User: What surface does this minibinder cover on its target, a SnoaL-like protein from Enterobacterales?

Target: MDMPSAVQAFFTAEDLDSVVSAFTPDAVVKDEGNTYRGRQAIREWRVAARQKYQYVAEPIEAIAQGDRVKVRARVSGNFPGSPVIPGYLFRLTVEQIDGLEIAYD

Starting binder: MSPAEQRRRIRQLRQYLDEFLEMMEAELEGAARVAASDGGDPALVAELLSQVDFLAKRYRVTARMLRKVERQ

Structure prediction before any mutation:
């Protein structure tokens, strides 16, 4: 599956610094009604998202259109109804993520 | 979806919502015990509350799905 390197790093990088570096300094993440602005907030968001109940997010489909990349990923964990397949809408600026919105169907 | 499949899906989604509520209650009870304990660790309380936040997000998504299924 071909994805821009920043998007690949978001899903596959093992260290938090590499994930955060994939974002621009002023990037915005929107996840289920919450908004996280800037790398520090995104770092905290990423740490919280990979805690007790969520094990993995595995990309299964990616479609690039201009500066947008839509990814569907299988998110698995120890929670009722797992796995789920949310959509990730990335906006890129010069090979970094400037925006991300996660939509649960 | 057939009517029988719809009914099974509604029951399943309602069961998931109940499970989320039970899990959130357990995490909140744990956070309250740590906060009330002599020498309770604020970092552990924050971690337990972040688990409640995760569960609440999943609860809201599941509730929306249930409403969609019910509208058939």
């Amino acid at each position: 599956m071909d994805m821009p390197s920043a998007v690949q790093a978001f899903f596959t990088a093992e260290d938090l610094d590499s994930v955060v570096s994939a974002f621009t300094p002023d990037a915005v993440v929107k996840d289920e009604g919450n908004t996280y602005r800037g790398r520090q907030a995104i770092r905290e968001w990423r740490v919280a998202a990979r805690q007790k109940y969520q094990y993995v997010a595995e990309p299964i489909e990616a479609i690039a259109q201009g500066d947008r990349v839509k990814v569907r990923a299988r998110v698995s964990g120890n929670f009722p109804g797992s796995p789920v397949i949310p959509g990730y809408l990335f906006r890129l600026t010069v090979e970094q993520i400037d925006g991300l919105e996660i939509a649960y169907d | 979806m057939s009517p029988a499949e719809q009914r099974r899906r509604i029951r399943q989604l309602r069961q998931y919502l109940d499970e989320f509520l039970e899990m959130m209650e357990a995490e909140l009870e744990g956070a309250a015990r740590v906060a009330a304990s002599d020498g309770g660790d604020p970092a552990l309380v924050a971690e337990l509350l972040s688990q409640v936040d995760f569960l609440a997000k999943r609860y809201r998504v599941t509730a929306r799905m249930l409403r969609k299924v019910e509208r058939q």

Model: It covers a patch made largely of loops. The 72-residue binder lays its first helix against target P80, G81, K52 and Y53, while its second runs across the target's aromatic Y53, F79 and Y104 toward the acidic D31 and E32. All structures and binding outcomes here are computed predictions, and none has been measured.

User: What does Q to F at position 51 of the binder do?

Model: Predicted affinity decreases sharply. Binder Q51, on the second helix, rests against target K52 and Y53. With phenylalanine there, the model cannot place the binder reliably, so there are no new contacts to explain the loss. The starting design remains the running best.

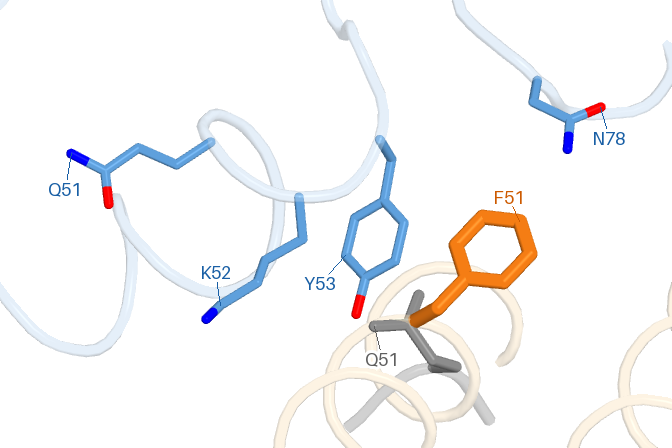
Q to F at position 51, with the old side chain in gray, the new one in orange, and target Q51, K52, Y53 and N78 in blue. Each close-up shows one of several predicted models, with close polar atoms joined by dashes; only those that persist from model to model count as bonds in the text.

User: And V to I at position 61?

Model: Predicted affinity increases, and I61 is carried forward. Both side chains reach from the second helix to target E32 and Y104, so isoleucine's extra carbon may simply fill that space better. The gain comes even though binder K57 loses a hydrogen bond to target Y36 and binder R58 loses contact with target Y104.

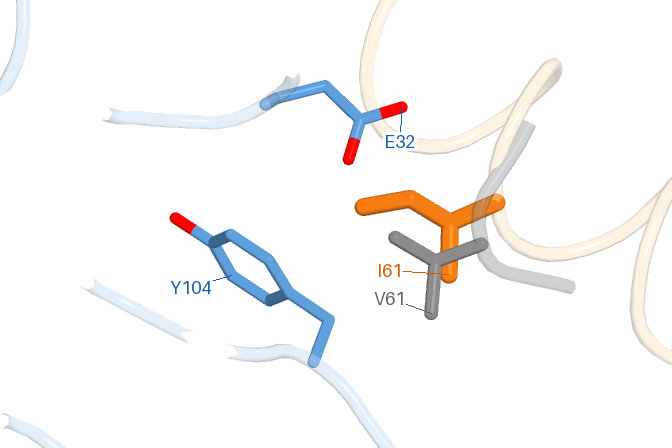
V to I at position 61, beside target E32 and Y104.

User: What about F to Y at position 20, S to D at position 50 and F to R at position 54 together?

Model: This round brings a large decrease in predicted affinity, with no dependable binding arrangement. In the running best, binder F20 lies on target P80, binder S50 grazes target Q51, and binder F54 meets target Q51, Y53, Q54 and F79. Added polarity may disrupt that packing, but no single mutation can be blamed.

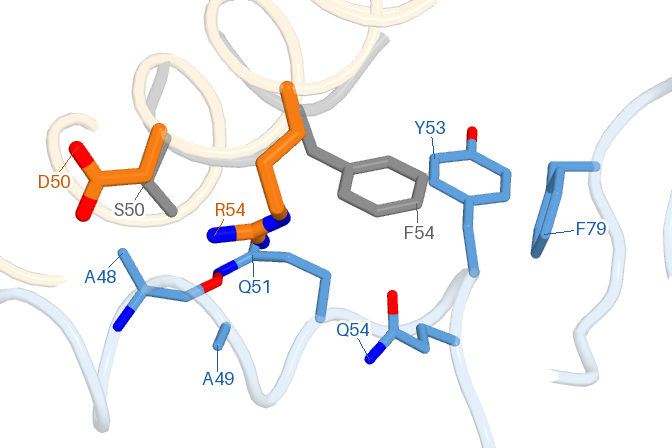
F to R at position 54 and S to D at position 50, overlaid on the earlier pose near target Q51, Y53, Q54 and F79.

User: How about R to E at position 33, Q to F at position 51 and R to F at position 58?

Model: Predicted affinity increases, and all three join the running best. Binder position 33, on the first helix, has no lasting target contact either way. Binder F51 trades hydrogen bonds with target Q51 and K52 for packing against target A48, A49, K52 and Y53. Binder F58 meets target F79 and Y104, where arginine touched target V84.

Broader nonpolar contact plausibly helps, though the credit cannot be divided. Since F51 fares badly alone in the starting design, its value seems to depend on the residues around it.

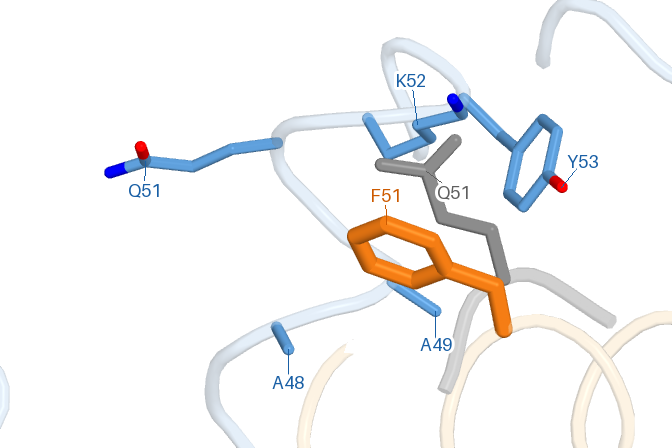
Q to F at position 51, with target A48, A49, Q51, K52 and Y53.

User: What happens with I to F at position 61?

Model: Predicted affinity decreases steeply, so I61 stays. The isoleucine fits against target E32 and Y104, whereas the variant has no trustworthy placement. A rigid ring may be too bulky for that spot.

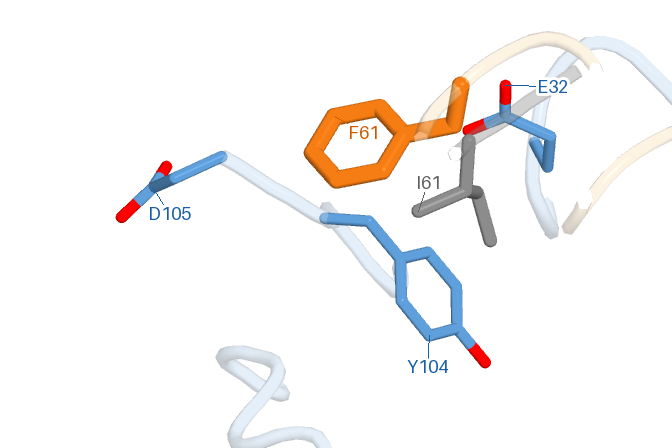
I to F at position 61, superimposed on the earlier pose beside target E32, Y104 and D105.

User: And I to Y at position 61?

Model: Again the decrease in predicted affinity is large, and the binder's position becomes uncertain. Tyrosine adds a hydroxyl capable of hydrogen bonding, but it presumably has the same trouble fitting where isoleucine meets target E32 and Y104.

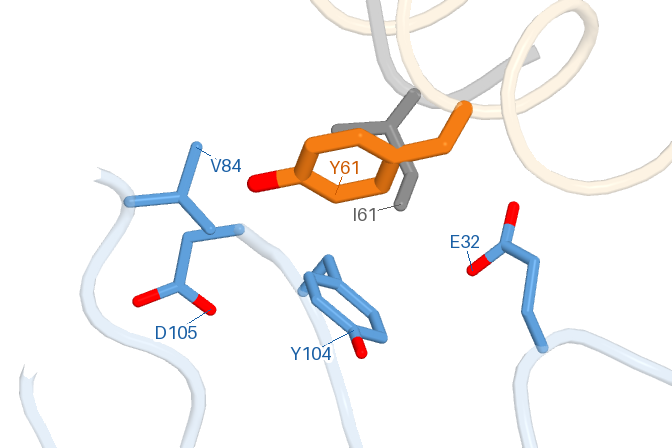
I to Y at position 61, laid over the earlier pose with target E32, V84, Y104 and D105.

User: What does L to H at position 48 do?

Model: It increases predicted affinity, and H48 becomes part of the running best. Neither side chain at this second-helix position touches the target consistently. Elsewhere, target Y53 loses its packing with binder M23 and its hydrogen bond with binder E27. The contacts do not explain this gain.

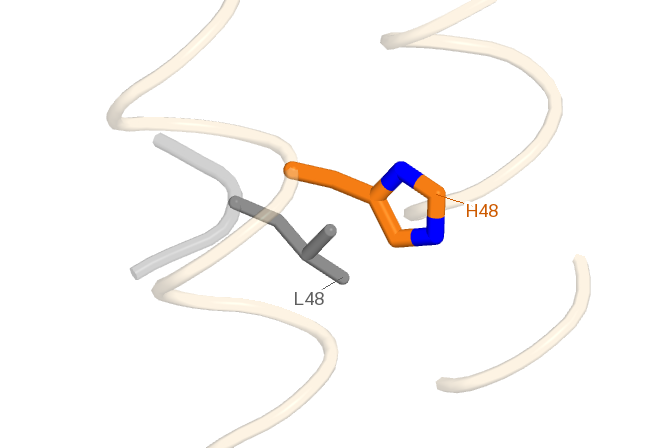
L to H at position 48, with no target residue near enough to draw.

User: How does I to N at position 61 fare?

Model: Predicted affinity decreases greatly. Asparagine keeps the contact with target Y104 but loses target E32, and binder F54 comes away from target F79. Its size is near isoleucine's, which suggests that this site needs nonpolar character as well as a suitable shape.

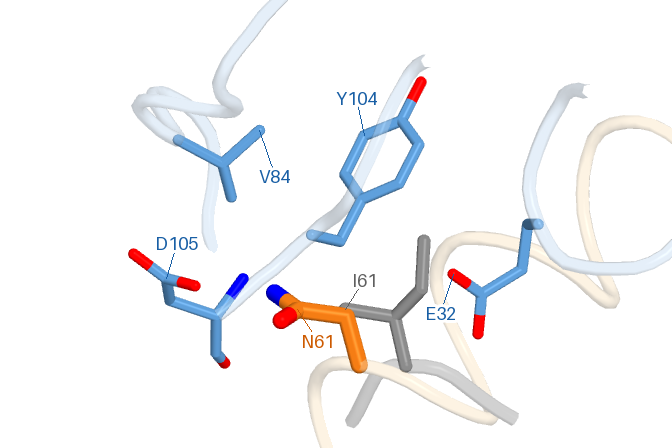
I to N at position 61, among target E32, V84, Y104 and D105.

User: What about F to V at position 54?

Model: A large decrease in predicted affinity follows. Binder F54, on the second helix, nestles among target A49, Y53, Y55 and F79, while valine only skims target A48. Binder F20 also loses target F79. Valine is probably too short to reach into this aromatic cluster, and F54 is retained.

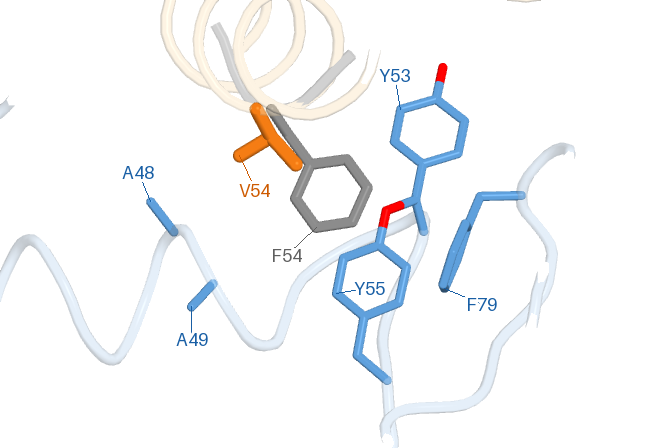
F to V at position 54, with target A48, A49, Y53, Y55 and F79.

User: And K to H at position 68?

Model: Predicted affinity is essentially unchanged, and the running best keeps K68. This lysine, near the end of the second helix, only brushes target D105, and histidine makes no persistent contact. There appears to be little to lose at this edge.

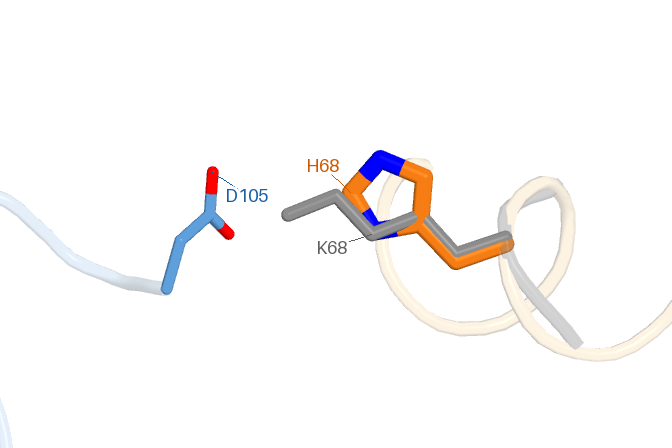
K to H at position 68, near target D105.

User: What comes of F to L at position 20, F to D at position 54 and I to K at position 61?

Model: Together they decrease predicted affinity sharply and leave no reliable model of the complex. The original binder residues all provide packing: F20 on target F79 and P80, F54 in the aromatic cluster, and I61 on target E32 and Y104. Burying new charges is likely costly, though this round cannot separate the effects.

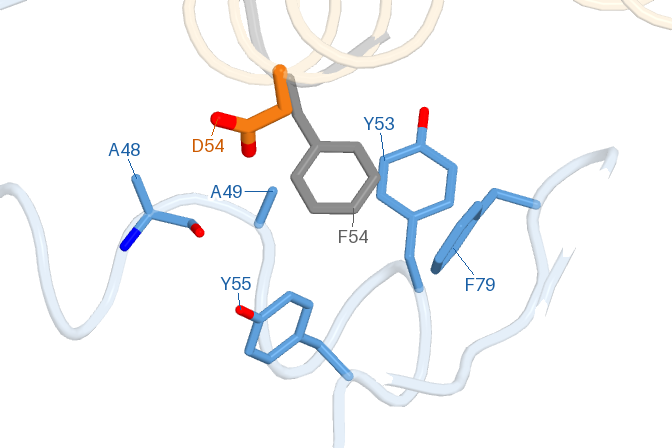
F to D at position 54, placed on the earlier pose among target A49, Y53, Y55 and F79.

User: And F to E at position 54, I to W at position 61 and M to K at position 65?

Model: Predicted affinity decreases by a wide margin. Binder E54 gains a hydrogen bond to target Y55, but loses target F79 and brings its negative charge close to target D31. Binder W61 meets target V84 and Y104 without reaching E32, and binder K65 lacks methionine's faint touch on target V84 and D105. Charge repulsion and altered packing could both contribute, and none of the three is kept.

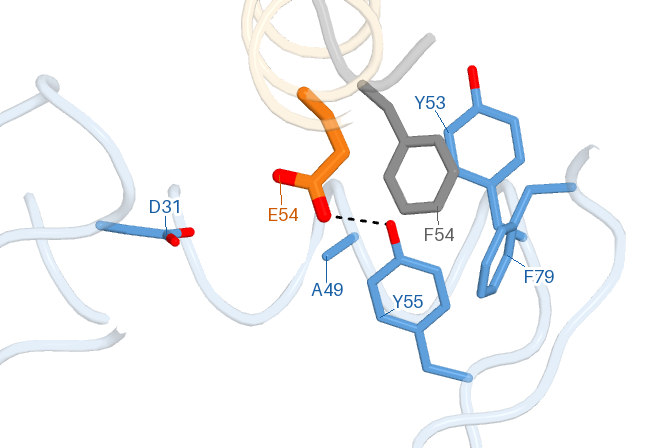
F to E at position 54, with target D31, A49, Y53, Y55 and F79.

User: What does R to Y at position 64 do?

Model: It causes a steep decrease in predicted affinity. Binder R64, on the second helix, forms a salt bridge with target E32 and a hydrogen bond to the backbone of target Y104. Tyrosine holds neither, suggesting that arginine's reach and positive charge suit this acidic rim.

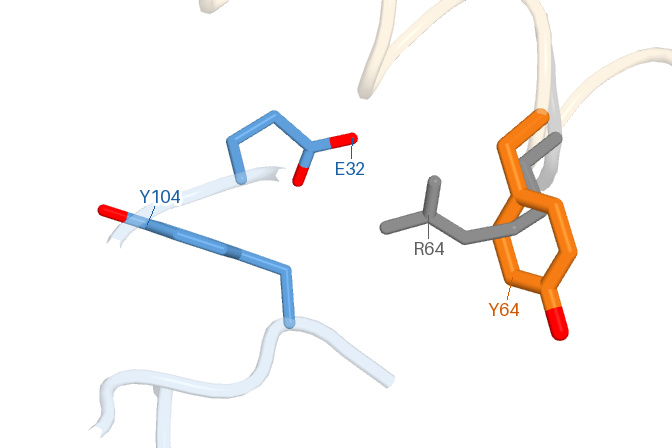
R to Y at position 64, beside target E32 and Y104.

User: How about L to V at position 55, I to V at position 61 and R to I at position 64?

Model: Predicted affinity decreases heavily, and no convincing arrangement emerges. The mutations shorten the binder side chains that meet target Y53, E32 and Y104, and remove the charge that pairs with E32. The single changes at positions 61 and 64 make a loss plausible, but each mutation's share is unknown.

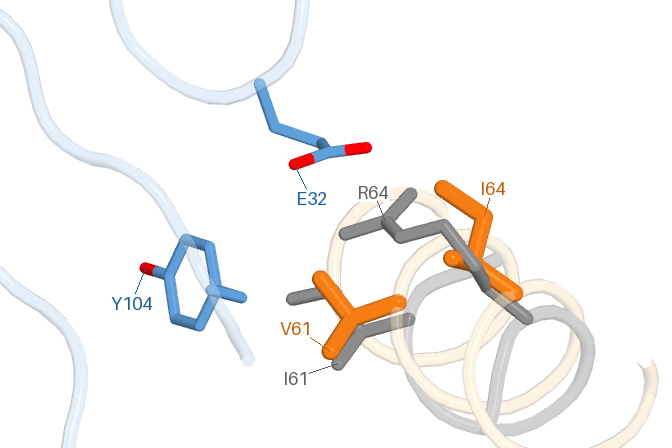
I to V at position 61 and R to I at position 64, with target E32 and Y104.

User: What happens with F to Y at position 54?

Model: Predicted affinity decreases greatly. Tyrosine still touches target Y53 and F79 but loses A49 and Y55, and the salt bridge between binder E27 and target K52 disappears. The cluster may have no room for the added hydroxyl, forcing nearby contacts to shift.

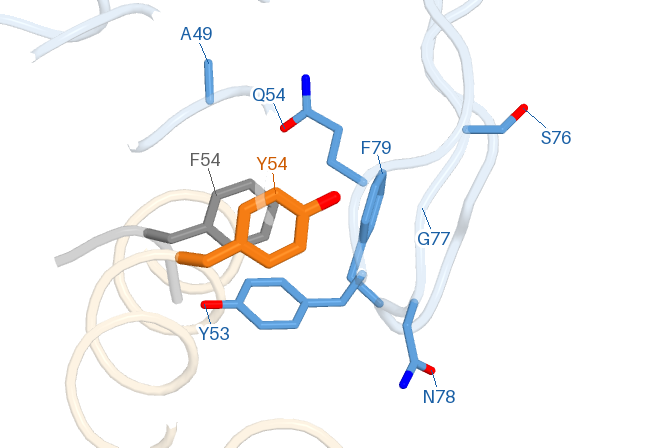
F to Y at position 54, near target A49, Y53, N78 and F79.

User: And F to D at position 51?

Model: Predicted affinity decreases, so F51 stays. Aspartate forms a salt bridge with target K52 and still touches Y53, but gives up the ring's packing on target A49 and K52. In this background, nonpolar coverage seems worth more than the new charge pair.

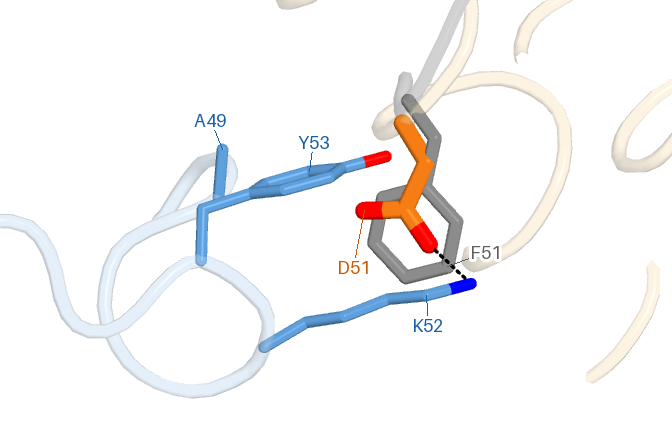
F to D at position 51, with target A49, K52 and Y53.

User: What about F to L at position 20 alone?

Model: The result is a large decrease in predicted affinity. Binder F20 sets the first helix against target F79 and P80, and with leucine the binder cannot be positioned with confidence. Hydrophobicity alone appears insufficient, perhaps because a flat aromatic face stacks well on proline.

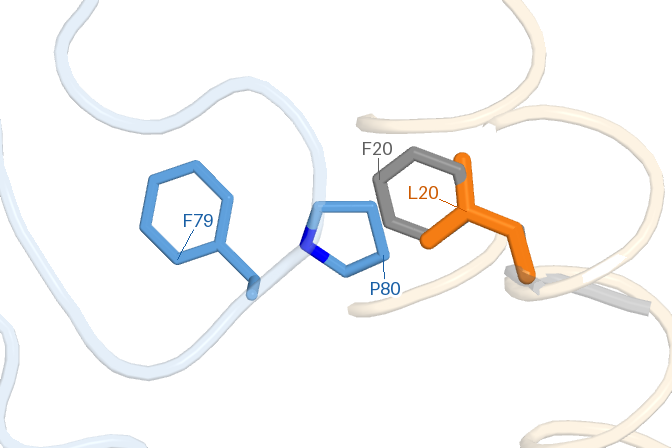
F to L at position 20, overlaid on the earlier pose beside target F79 and P80.

User: How does L to S at position 55 fare?

Model: It decreases predicted affinity. Binder L55, on the second helix, leans on target Y53, which serine hardly reaches. Binder F51 also loses that tyrosine, although binder M23 regains it. A small polar side chain probably leaves the ring less well covered.

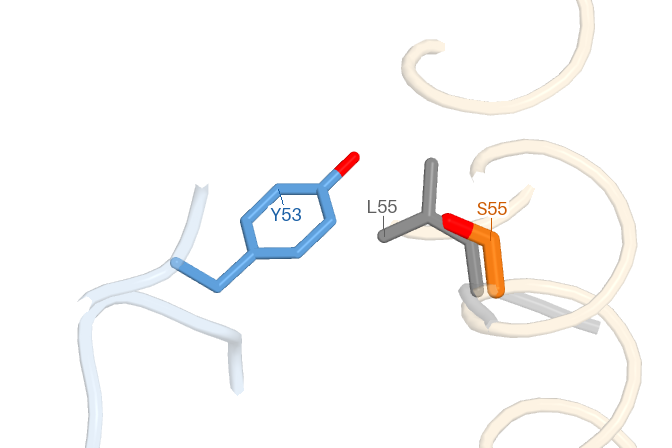
L to S at position 55, next to target Y53.

User: And F to Q at position 51, L to F at position 55 and M to Q at position 65?

Model: Predicted affinity decreases sharply, leaving the running best unchanged. Binder Q51 hydrogen bonds to the backbone of target A48 but lacks the packing on target A49 and K52. Binder Q51 and F55 both touch target Y53, while binder F54 loses it, and binder Q65 only grazes target D105. Disturbed packing around that tyrosine may be responsible, though no one mutation is isolated.

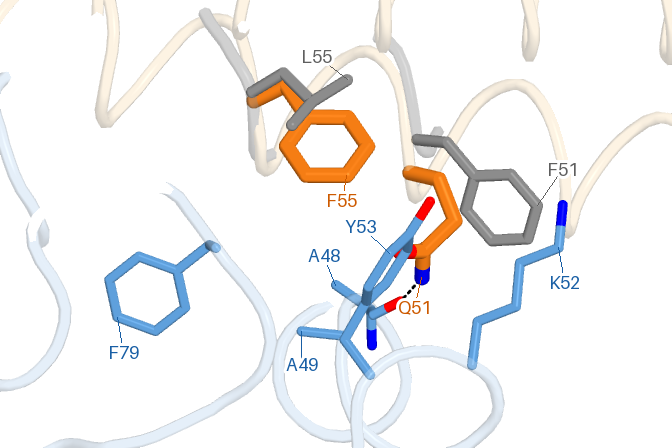
F to Q at position 51 and L to F at position 55, with target A48, A49, K52, Y53 and F79.

User: Which design ranks highest overall?

Model: The one carrying E33, H48, F51, F58 and I61. Its predicted affinity is far above that of the start, and its interface is modelled with confidence.

Final binder: MSPAEQRRRIRQLRQYLDEFLEMMEAELEGAAEVAASDGGDPALVAEHLSFVDFLAKFYRITARMLRKVERQ

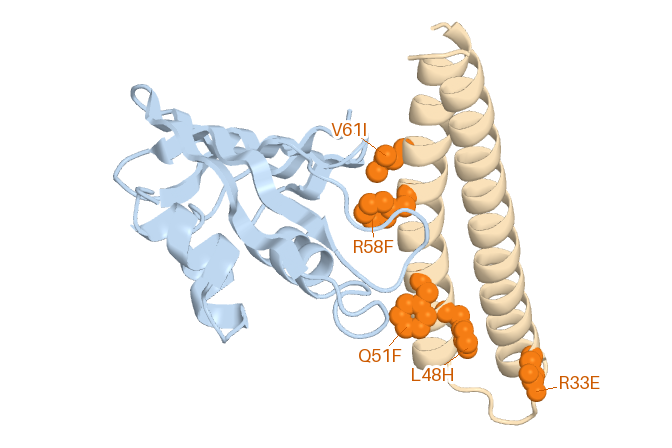
The whole final complex, with the target in pale blue, the binder in pale orange, and the side chains that differ from the start as orange spheres.

User: So what does this target want from a binder?

Model: The predictions favor a nonpolar, largely aromatic center. That means binder F54 among target A49, Y53, Y55 and F79, binder F20 on target F79 and P80, and binder L55 on target Y53. Binder F51 and F58 extend this surface, though F51 seems to depend on context and F58 is never tested alone. At binder position 61, isoleucine ranks above valine, and far above the aromatic and polar replacements tried singly.

Around the center, the favored design pairs opposite charges. Binder R64 with target E32 has the most direct support, while binder K57 pairs with target D31 and binder E27 with target K52. Binder H48 is also favored, for no evident reason.

On the binder, the predictions argue against shrinking F20, F54 or L55, adding a hydroxyl or charge at position 54, putting a ring at position 61, or giving up the arginine at position 64.